Tuning a nanobody against a PF05258 family protein from Leptospira borgpetersenii

This site mixes greasy side chains with charged ones along helices and adjoining loops. The chemical problem is to cover the greasy surface closely while leaving the polar groups hydrated or hydrogen bonded. All structures and effects below were calculated, and none was measured at the bench.

Target: MKEDLIPSKKIETSEFNVILSQMGITEDNLRERIFVHTLRNRWKEIVGPVFASHSEIDSIRSNRLRILVSHNAYKQELLFLQNRIIRESVRFVGKGIVRSIEISIGKLTTFYSPVLPETKEKKA

Starting nanobody: QVKLEESGGGSVQTGGSLRLTCAASGRTSDLLFVGWFRQAPGKEREFVSGILPPFGSTGYADSVKGRFTISRDNAKNTVDLQMNSLKPEDTAIYYCAASTLEDLNGKFSKLAYWGQGTQVTVSS

Backbone model:
Amino acid sequence: MKEDLIPSKKIETSEFNVILSQMGITEDNLRERIFVHTLRNRWKEIVGPVFASHSEIDSIRSNRLRILVSHNAYKQELLFLQNRIIRESVRFVGKGIVRSIEISIGKLTTFYSPVLPETKEKKA
Amino acid sequence: QVKLEESGGGSVQTGGSLRLTCAASGRTSDLLFVGWFRQAPGKEREFVSGILPPFGSTGYADSVKGRFTISRDNAKNTVDLQMNSLKPEDTAIYYCAASTLEDLNGKFSKLAYWGQGTQVTVSS
Repeated sequence: MKEDLIPSKKIETSEFNVILSQMGITEDNLRERIFVHTLRNRWKEIVGPVFASHSEIDSIRSNRLRILVSHNAYKQELLFLQNRIIRESVRFVGKGIVRSIEISIGKLTTFYSPVLPETKEKKA
Repeated sequence: QVKLEESGGGSVQTGGSLRLTCAASGRTSDLLFVGWFRQAPGKEREFVSGILPPFGSTGYADSVKGRFTISRDNAKNTVDLQMNSLKPEDTAIYYCAASTLEDLNGKFSKLAYWGQGTQVTVSS
């Protein structure tokens, strides 16, 4: 039915930028984090469940999507998927945001062994 | 669509403490920003504290730094504001407000969701 909105709640764009600066965050830094967050939420859809359980998005820097993988074998496989990853990313973050991928081997924040359920989607 | 509900308001003497809770329901998986705002009688609404849940970044207005702490419980979809060393000038209606990734649409233009407010009264 009718929403109980408070008339003085509107926040203008300039006011939100002031709030961000009080949090120590530039608009560009937040935009990068939003793109990373968006792709993380769709990562399983982009690369499939197997690769999603053995990789995670680290960052986007200079239009490079930085990906951590748990093992060198996954690095080679994900490199073959580069064009698909770039194409799928356009659907979620738009053109020009991801132009290439960069893959490093390292410890995953949410990785479990292949015999355990995947946990990257626990925020639902 | 996200709904926000504030709780924890009340009356307390100078030097006291209160803990406000902002409970989010509905499509909460894409919460990007949650903030607390307050409005005292005859004054303009002001920013109090904010958090970027995906990133953990927090910020505070100068008037509350060191006295207030914002935190999030991801499992409960709540954002709490712990208010310590309360002063009469903290007396206000406190509002929780939020944005999701859809609300920003790649831009940082407004806070789309607001609660009804909860009264905090600090007596001398």

Numbering is sequential along each chain, with no antibody scheme. In the starting model, binder F33, F37, F47 and L52 covered the target patch around F16, I19 and M23, while binder F55 and F108 met target L30 and I34. Every substitution was in the binder, and each mutant was built on and compared with the incumbent, the best design so far.

1. S29D+I51L was predicted to be neutral. Position 29 in CDR1 had no lasting target contact as either residue, and position 51 in CDR2 only grazed target M23 before and after. Binder F33 lost its packing on target F16, without evident cost. The starting design remained the incumbent.

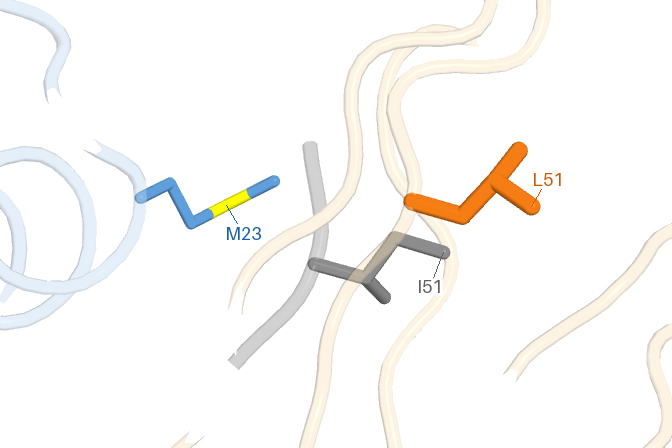
Binder I51L near target M23, with the old side chain gray, the new one orange and target residues blue. These views use one predicted model apiece and draw its polar contacts as dashes; the text goes by what most predictions agree on, which may be fewer bonds.

2. G50F+S57N was predicted to bind worse. In CDR2, G50 had brushed target M23 and S57 had hydrogen bonded to target R33. The mutant gave no reliable pose. A phenyl ring may not fit where glycine sat, but the two effects could not be separated.

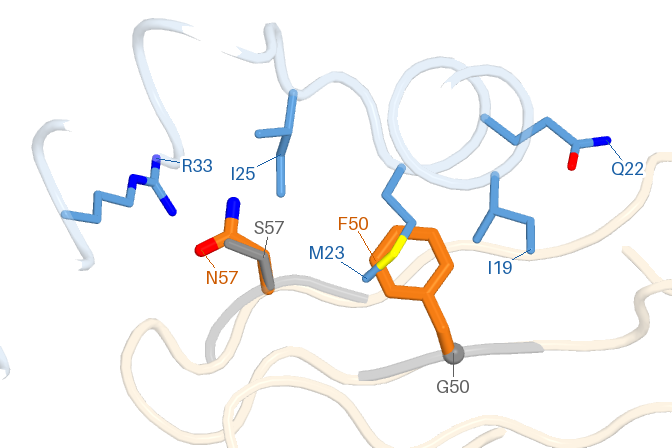
Binder G50F+S57N laid onto the earlier pose, with target I19, Q22, M23, I25 and R33.

3. F33I+F55Y weakened predicted binding. Binder F33 in CDR1 had covered target F16, I19 and M23, and binder F55 in CDR2 had lain against target L30, R33 and I34. The new complex was too uncertain to interpret, though losing one ring or adding a hydroxyl to the other could disturb hydrophobic packing.

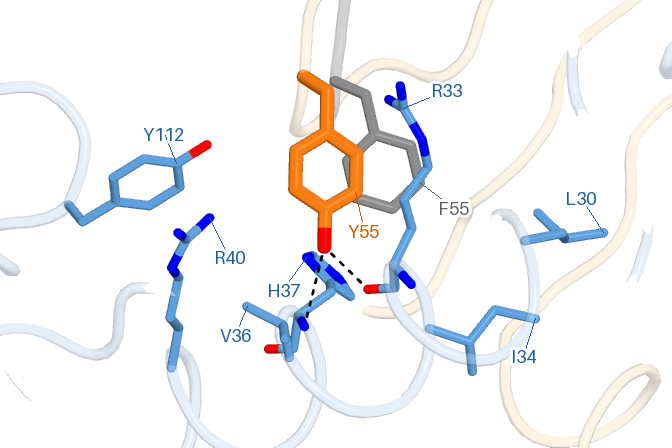
Binder F55Y with target L30, R33, I34 and H37.

4. G50P+L52F was a far poorer predicted binder. Binder L52 had nestled against target M23, I25 and L30, and no trustworthy arrangement emerged for the mutant. Proline could have strained the strand at 50, or phenylalanine could have crowded the space at 52.

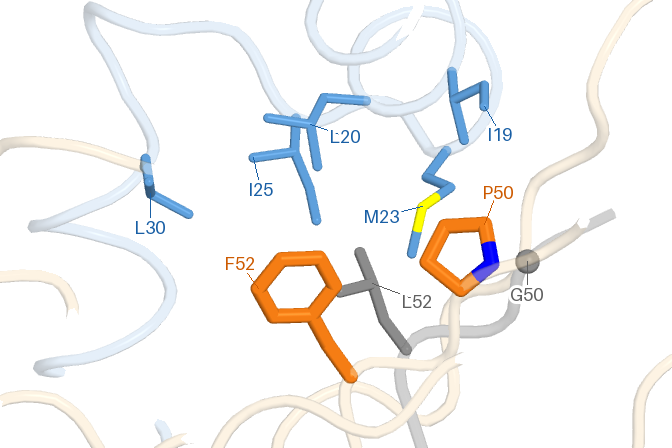
Binder G50P+L52F with target I19, L20, M23, I25 and L30.

5. F55T+K110Y was predicted to be deleterious. Its placement was uncertain, so only the old contacts offered a clue. Binder K110 in CDR3 had scarcely reached target I11, whereas a small, polar threonine at 55 would probably leave target L30 and I34 less covered.

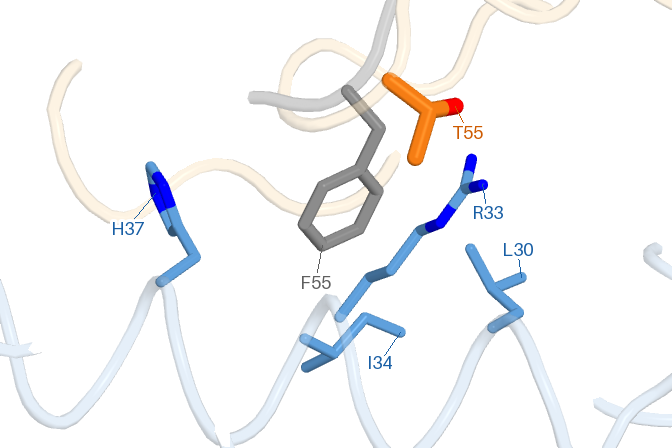
Binder F55T with target L30, R33, I34 and H37.

6. With G50L+L111F, predicted binding was weaker. Binder L111 in CDR3 had rested on target I11, and the mutant could not be positioned convincingly. Every replacement of G50 had now accompanied a loss, which suggested little room there, although none was tested alone.

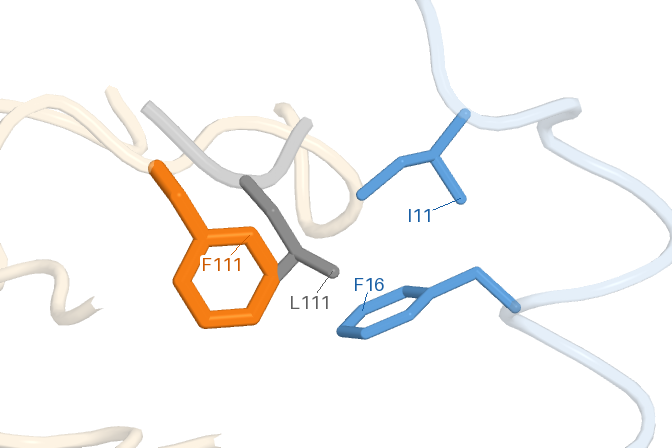
Binder L111F with target I11 and F16.

7. L104F+L111I was predicted to bind better and became the incumbent. In CDR3, L104 had only skimmed target I34, while F104 packed against both L30 and I34, plausibly because the broader ring spanned more of that hydrophobic face. Binder I111 kept the contact with target I11, and framework F37 joined it. Binder L52 lost target I25 and L30.

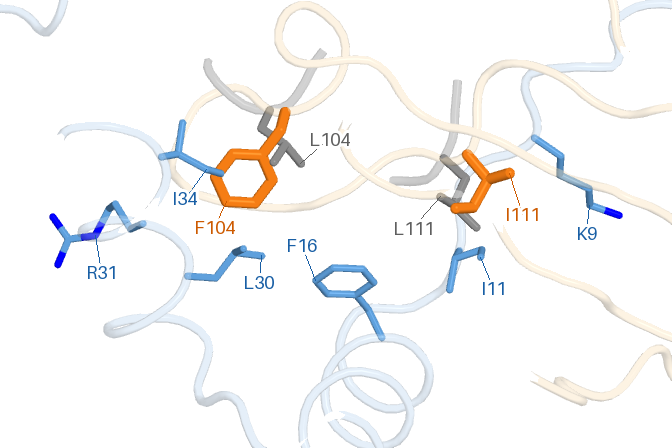
Binder L104F+L111I with target I11, F16, L30 and I34.

8. S57N+K110L strengthened predicted binding, and both substitutions were carried forward. Binder N57 kept serine's hydrogen bond to target R33 and also reached the backbone of M23, as a longer amide can. Binder K110 had lacked a stable contact, and L110 lightly touched target K10 and I11. Binder A112 gained a backbone hydrogen bond with target K9, binder L52 regained I25, and binder I111 left I11. This result also pointed to G50F as the likelier problem in mutant 2.

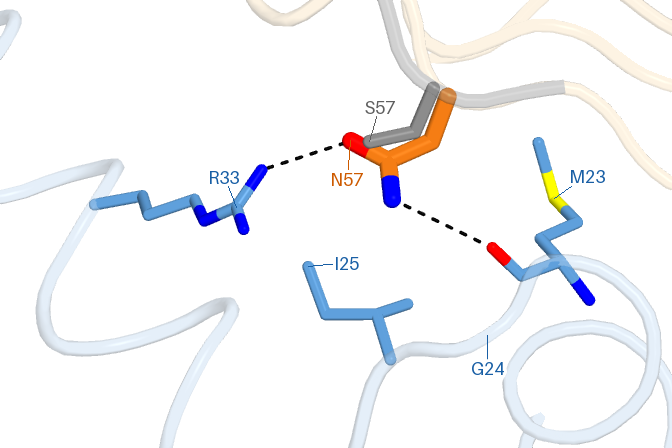
Binder S57N with target M23, G24, I25 and R33.

9. L32Y+N57S was predicted to bind much worse. Position 32 in CDR1 packed on target I34 as either residue. Serine at 57 still bonded to target R33 but missed the M23 backbone. That supported a role for asparagine, although the tyrosine may have shared the blame.

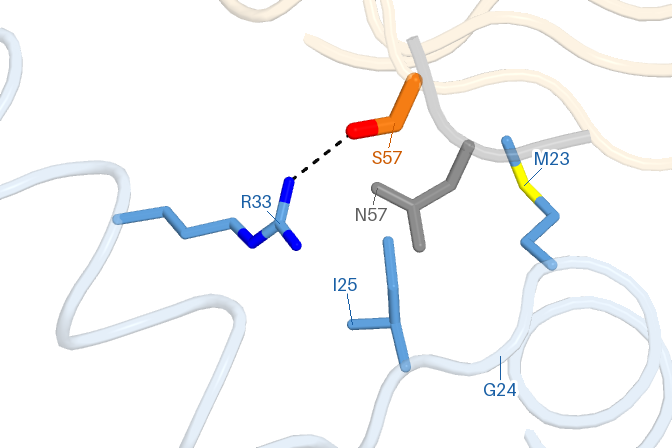
Binder N57S with target M23, G24, I25 and R33.

10. P54L+A112V was a better predicted binder and took over as incumbent. Leucine at 54 in CDR2 lay against target H37, as proline had. In CDR3, position 112 exchanged its backbone hydrogen bond with target K9 for packing on I11, a natural partner for valine. Binder F108 also regained contact with target R31. Neither substitution could be credited alone.

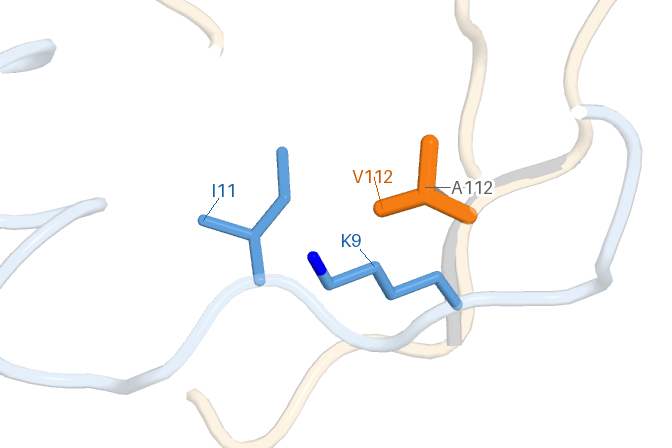
Binder A112V with target K9 and I11.

11. S99I+T100L was predicted to be strongly deleterious. Neither CDR3 position had held a persistent contact. Binder I99 now reached target I11 and F16, while L100 still found no partner. The nanobody shifted and picked up some packing elsewhere, but binder F55 lost target H37, F104 lost target I34, and G106 lost its backbone hydrogen bond to target R31. The new contacts apparently did not make up for the displacement.

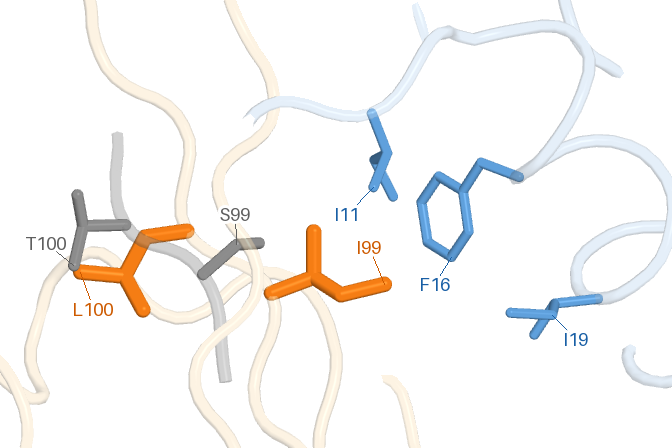
Binder S99I+T100L with target I11, F16 and I19.

12. S99I+F108P left predicted binding about the same. Binder I99 packed on target F16. Proline at 108 in CDR3 retained backbone hydrogen bonding to target T13 but gave up the ring's packing on F16, E27, L30 and R31, and binder G106 again lost its bond to R31. Compensation may explain the tie, since binder F104 reached target F16, L32 reached target L30, and L52 reached target L20. The incumbent stayed.

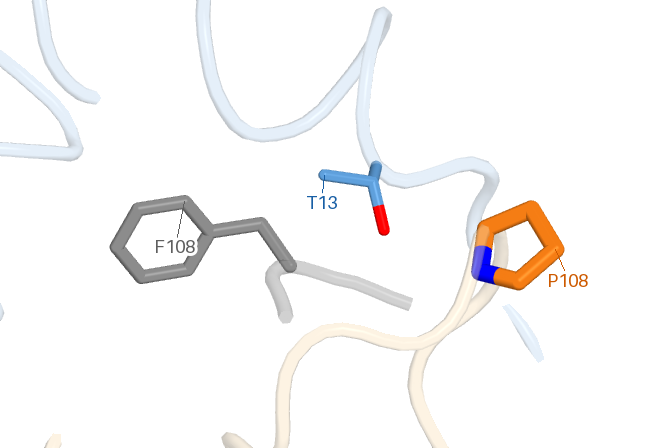
Binder F108P near target T13, with the old binder laid onto the new pose.

13. S99I+V112A was also predicted to be neutral and was not kept. Binder I99 again met target F16. Binder A112 still packed on target I11 and recovered the backbone bond with K9, while binder L110 and W114 gained target T13 and I11, respectively. Isoleucine at 99 thus seemed tolerable, making T100L, or the combination, the suspect in mutant 11.

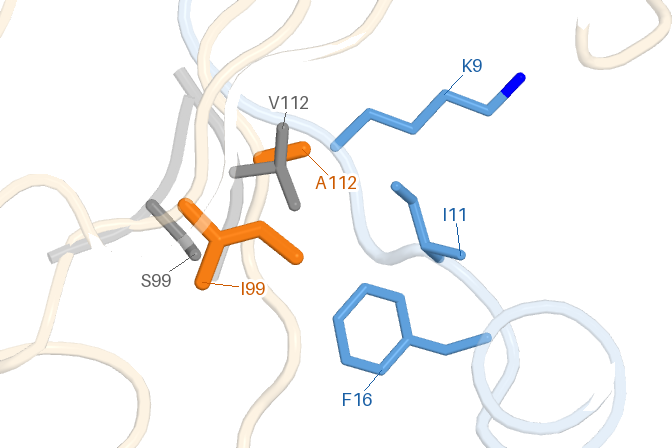
Binder S99I+V112A with target K9, I11 and F16.

14. For F33I+F104Y, predicted binding was far weaker. Binder I33 kept target F16 and I19 but traded M23 for L20, and binder Y104 lost hold of target I34, perhaps because a hydroxyl suited that nonpolar surface poorly. The nanobody moved, pulling its F55 off target L30 and I34 and breaking its N57 bond to the M23 backbone. Either substitution could have started the slide.

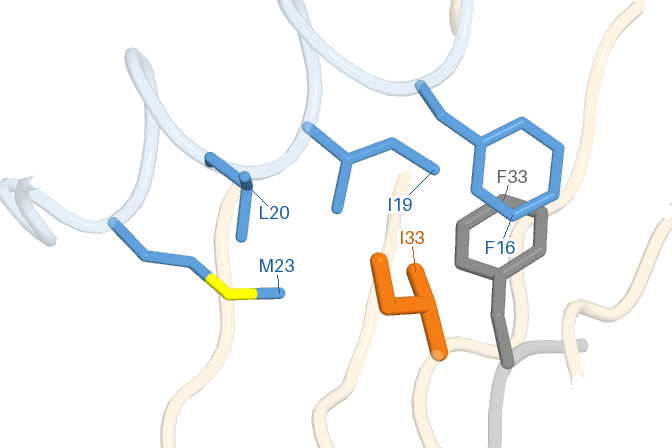
Binder F33I with target F16, I19, L20 and M23.

15. F104P+F108K was a poorer predicted binder. Binder F104 had covered target I34, and binder F108 had engaged target T13, F16, E27, L30 and R31. Neither replacement made a lasting contact, and binder G106 lost its bond to R31, though binder L32 gained target L30. Mutant 12 had tolerated losing one ring, so removing both, or putting lysine near target R31, may have been the difference.

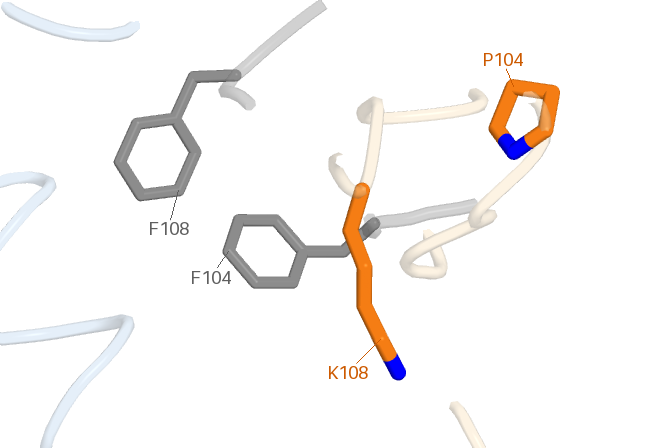
Binder F104P+F108K, with the old binder laid onto the new pose and no target residue close enough to draw.

16. L52M+G59A was predicted to bind worse. In CDR2, M52 kept target M23 and exchanged I25 for F16 and L30, while A59 packed on target Q22 and M23, which glycine had only brushed. Binder N57 gained packing too, but framework F37 and F47 lost target I19 and Q22, respectively, and binder F55 lost target H37. The added bulk may have pushed the framework away.

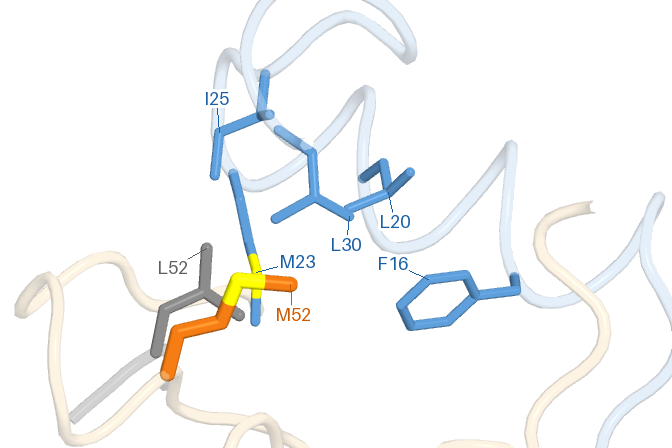
Binder L52M with target F16, L20, M23, I25 and L30.

The best design overall was mutant 10, carrying P54L+S57N+L104F+K110L+L111I+A112V. It was predicted to bind far better than the start, although its modelled interface was only moderately certain.

Final nanobody: QVKLEESGGGSVQTGGSLRLTCAASGRTSDLLFVGWFRQAPGKEREFVSGILPLFGNTGYADSVKGRFTISRDNAKNTVDLQMNSLKPEDTAIYYCAASTLEDFNGKFSLIVYWGQGTQVTVSS

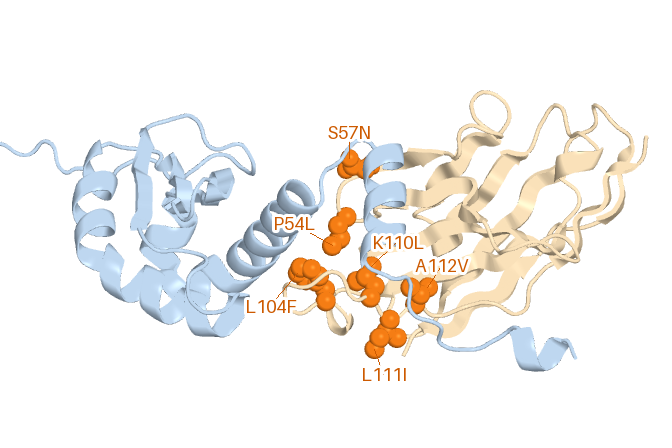
The final complex, with the target pale blue, the binder pale orange and side chains that differ from the start as orange spheres.

For this target, the predictions favor close-fitting hydrophobic cover on two patches. Binder F33, F37, F47 and L52 carried the patch around target F16, I19 and M23. Binder F55, F104 and F108 supplied aromatic cover around target L30 and I34, helped by leucines at 32 and 101, though the ring at 108 was dispensable alongside S99I. Aliphatic residues at binder 110 to 112 suited the region of target K10, I11 and F16. At the polar edges, the models favor asparagine at binder 57 bridging target M23 and R33, the binder G106 backbone meeting target R31, and framework R45 pairing with target E15 despite nearby K9.

The predictions argue against replacing binder G50, shrinking F33, putting polar groups at 55 or 104, and adding bulk at 52, 59 or 100. Those warnings all rest on paired substitutions, so each is provisional, and extra contacts were no guide to improvement when established ones were lost.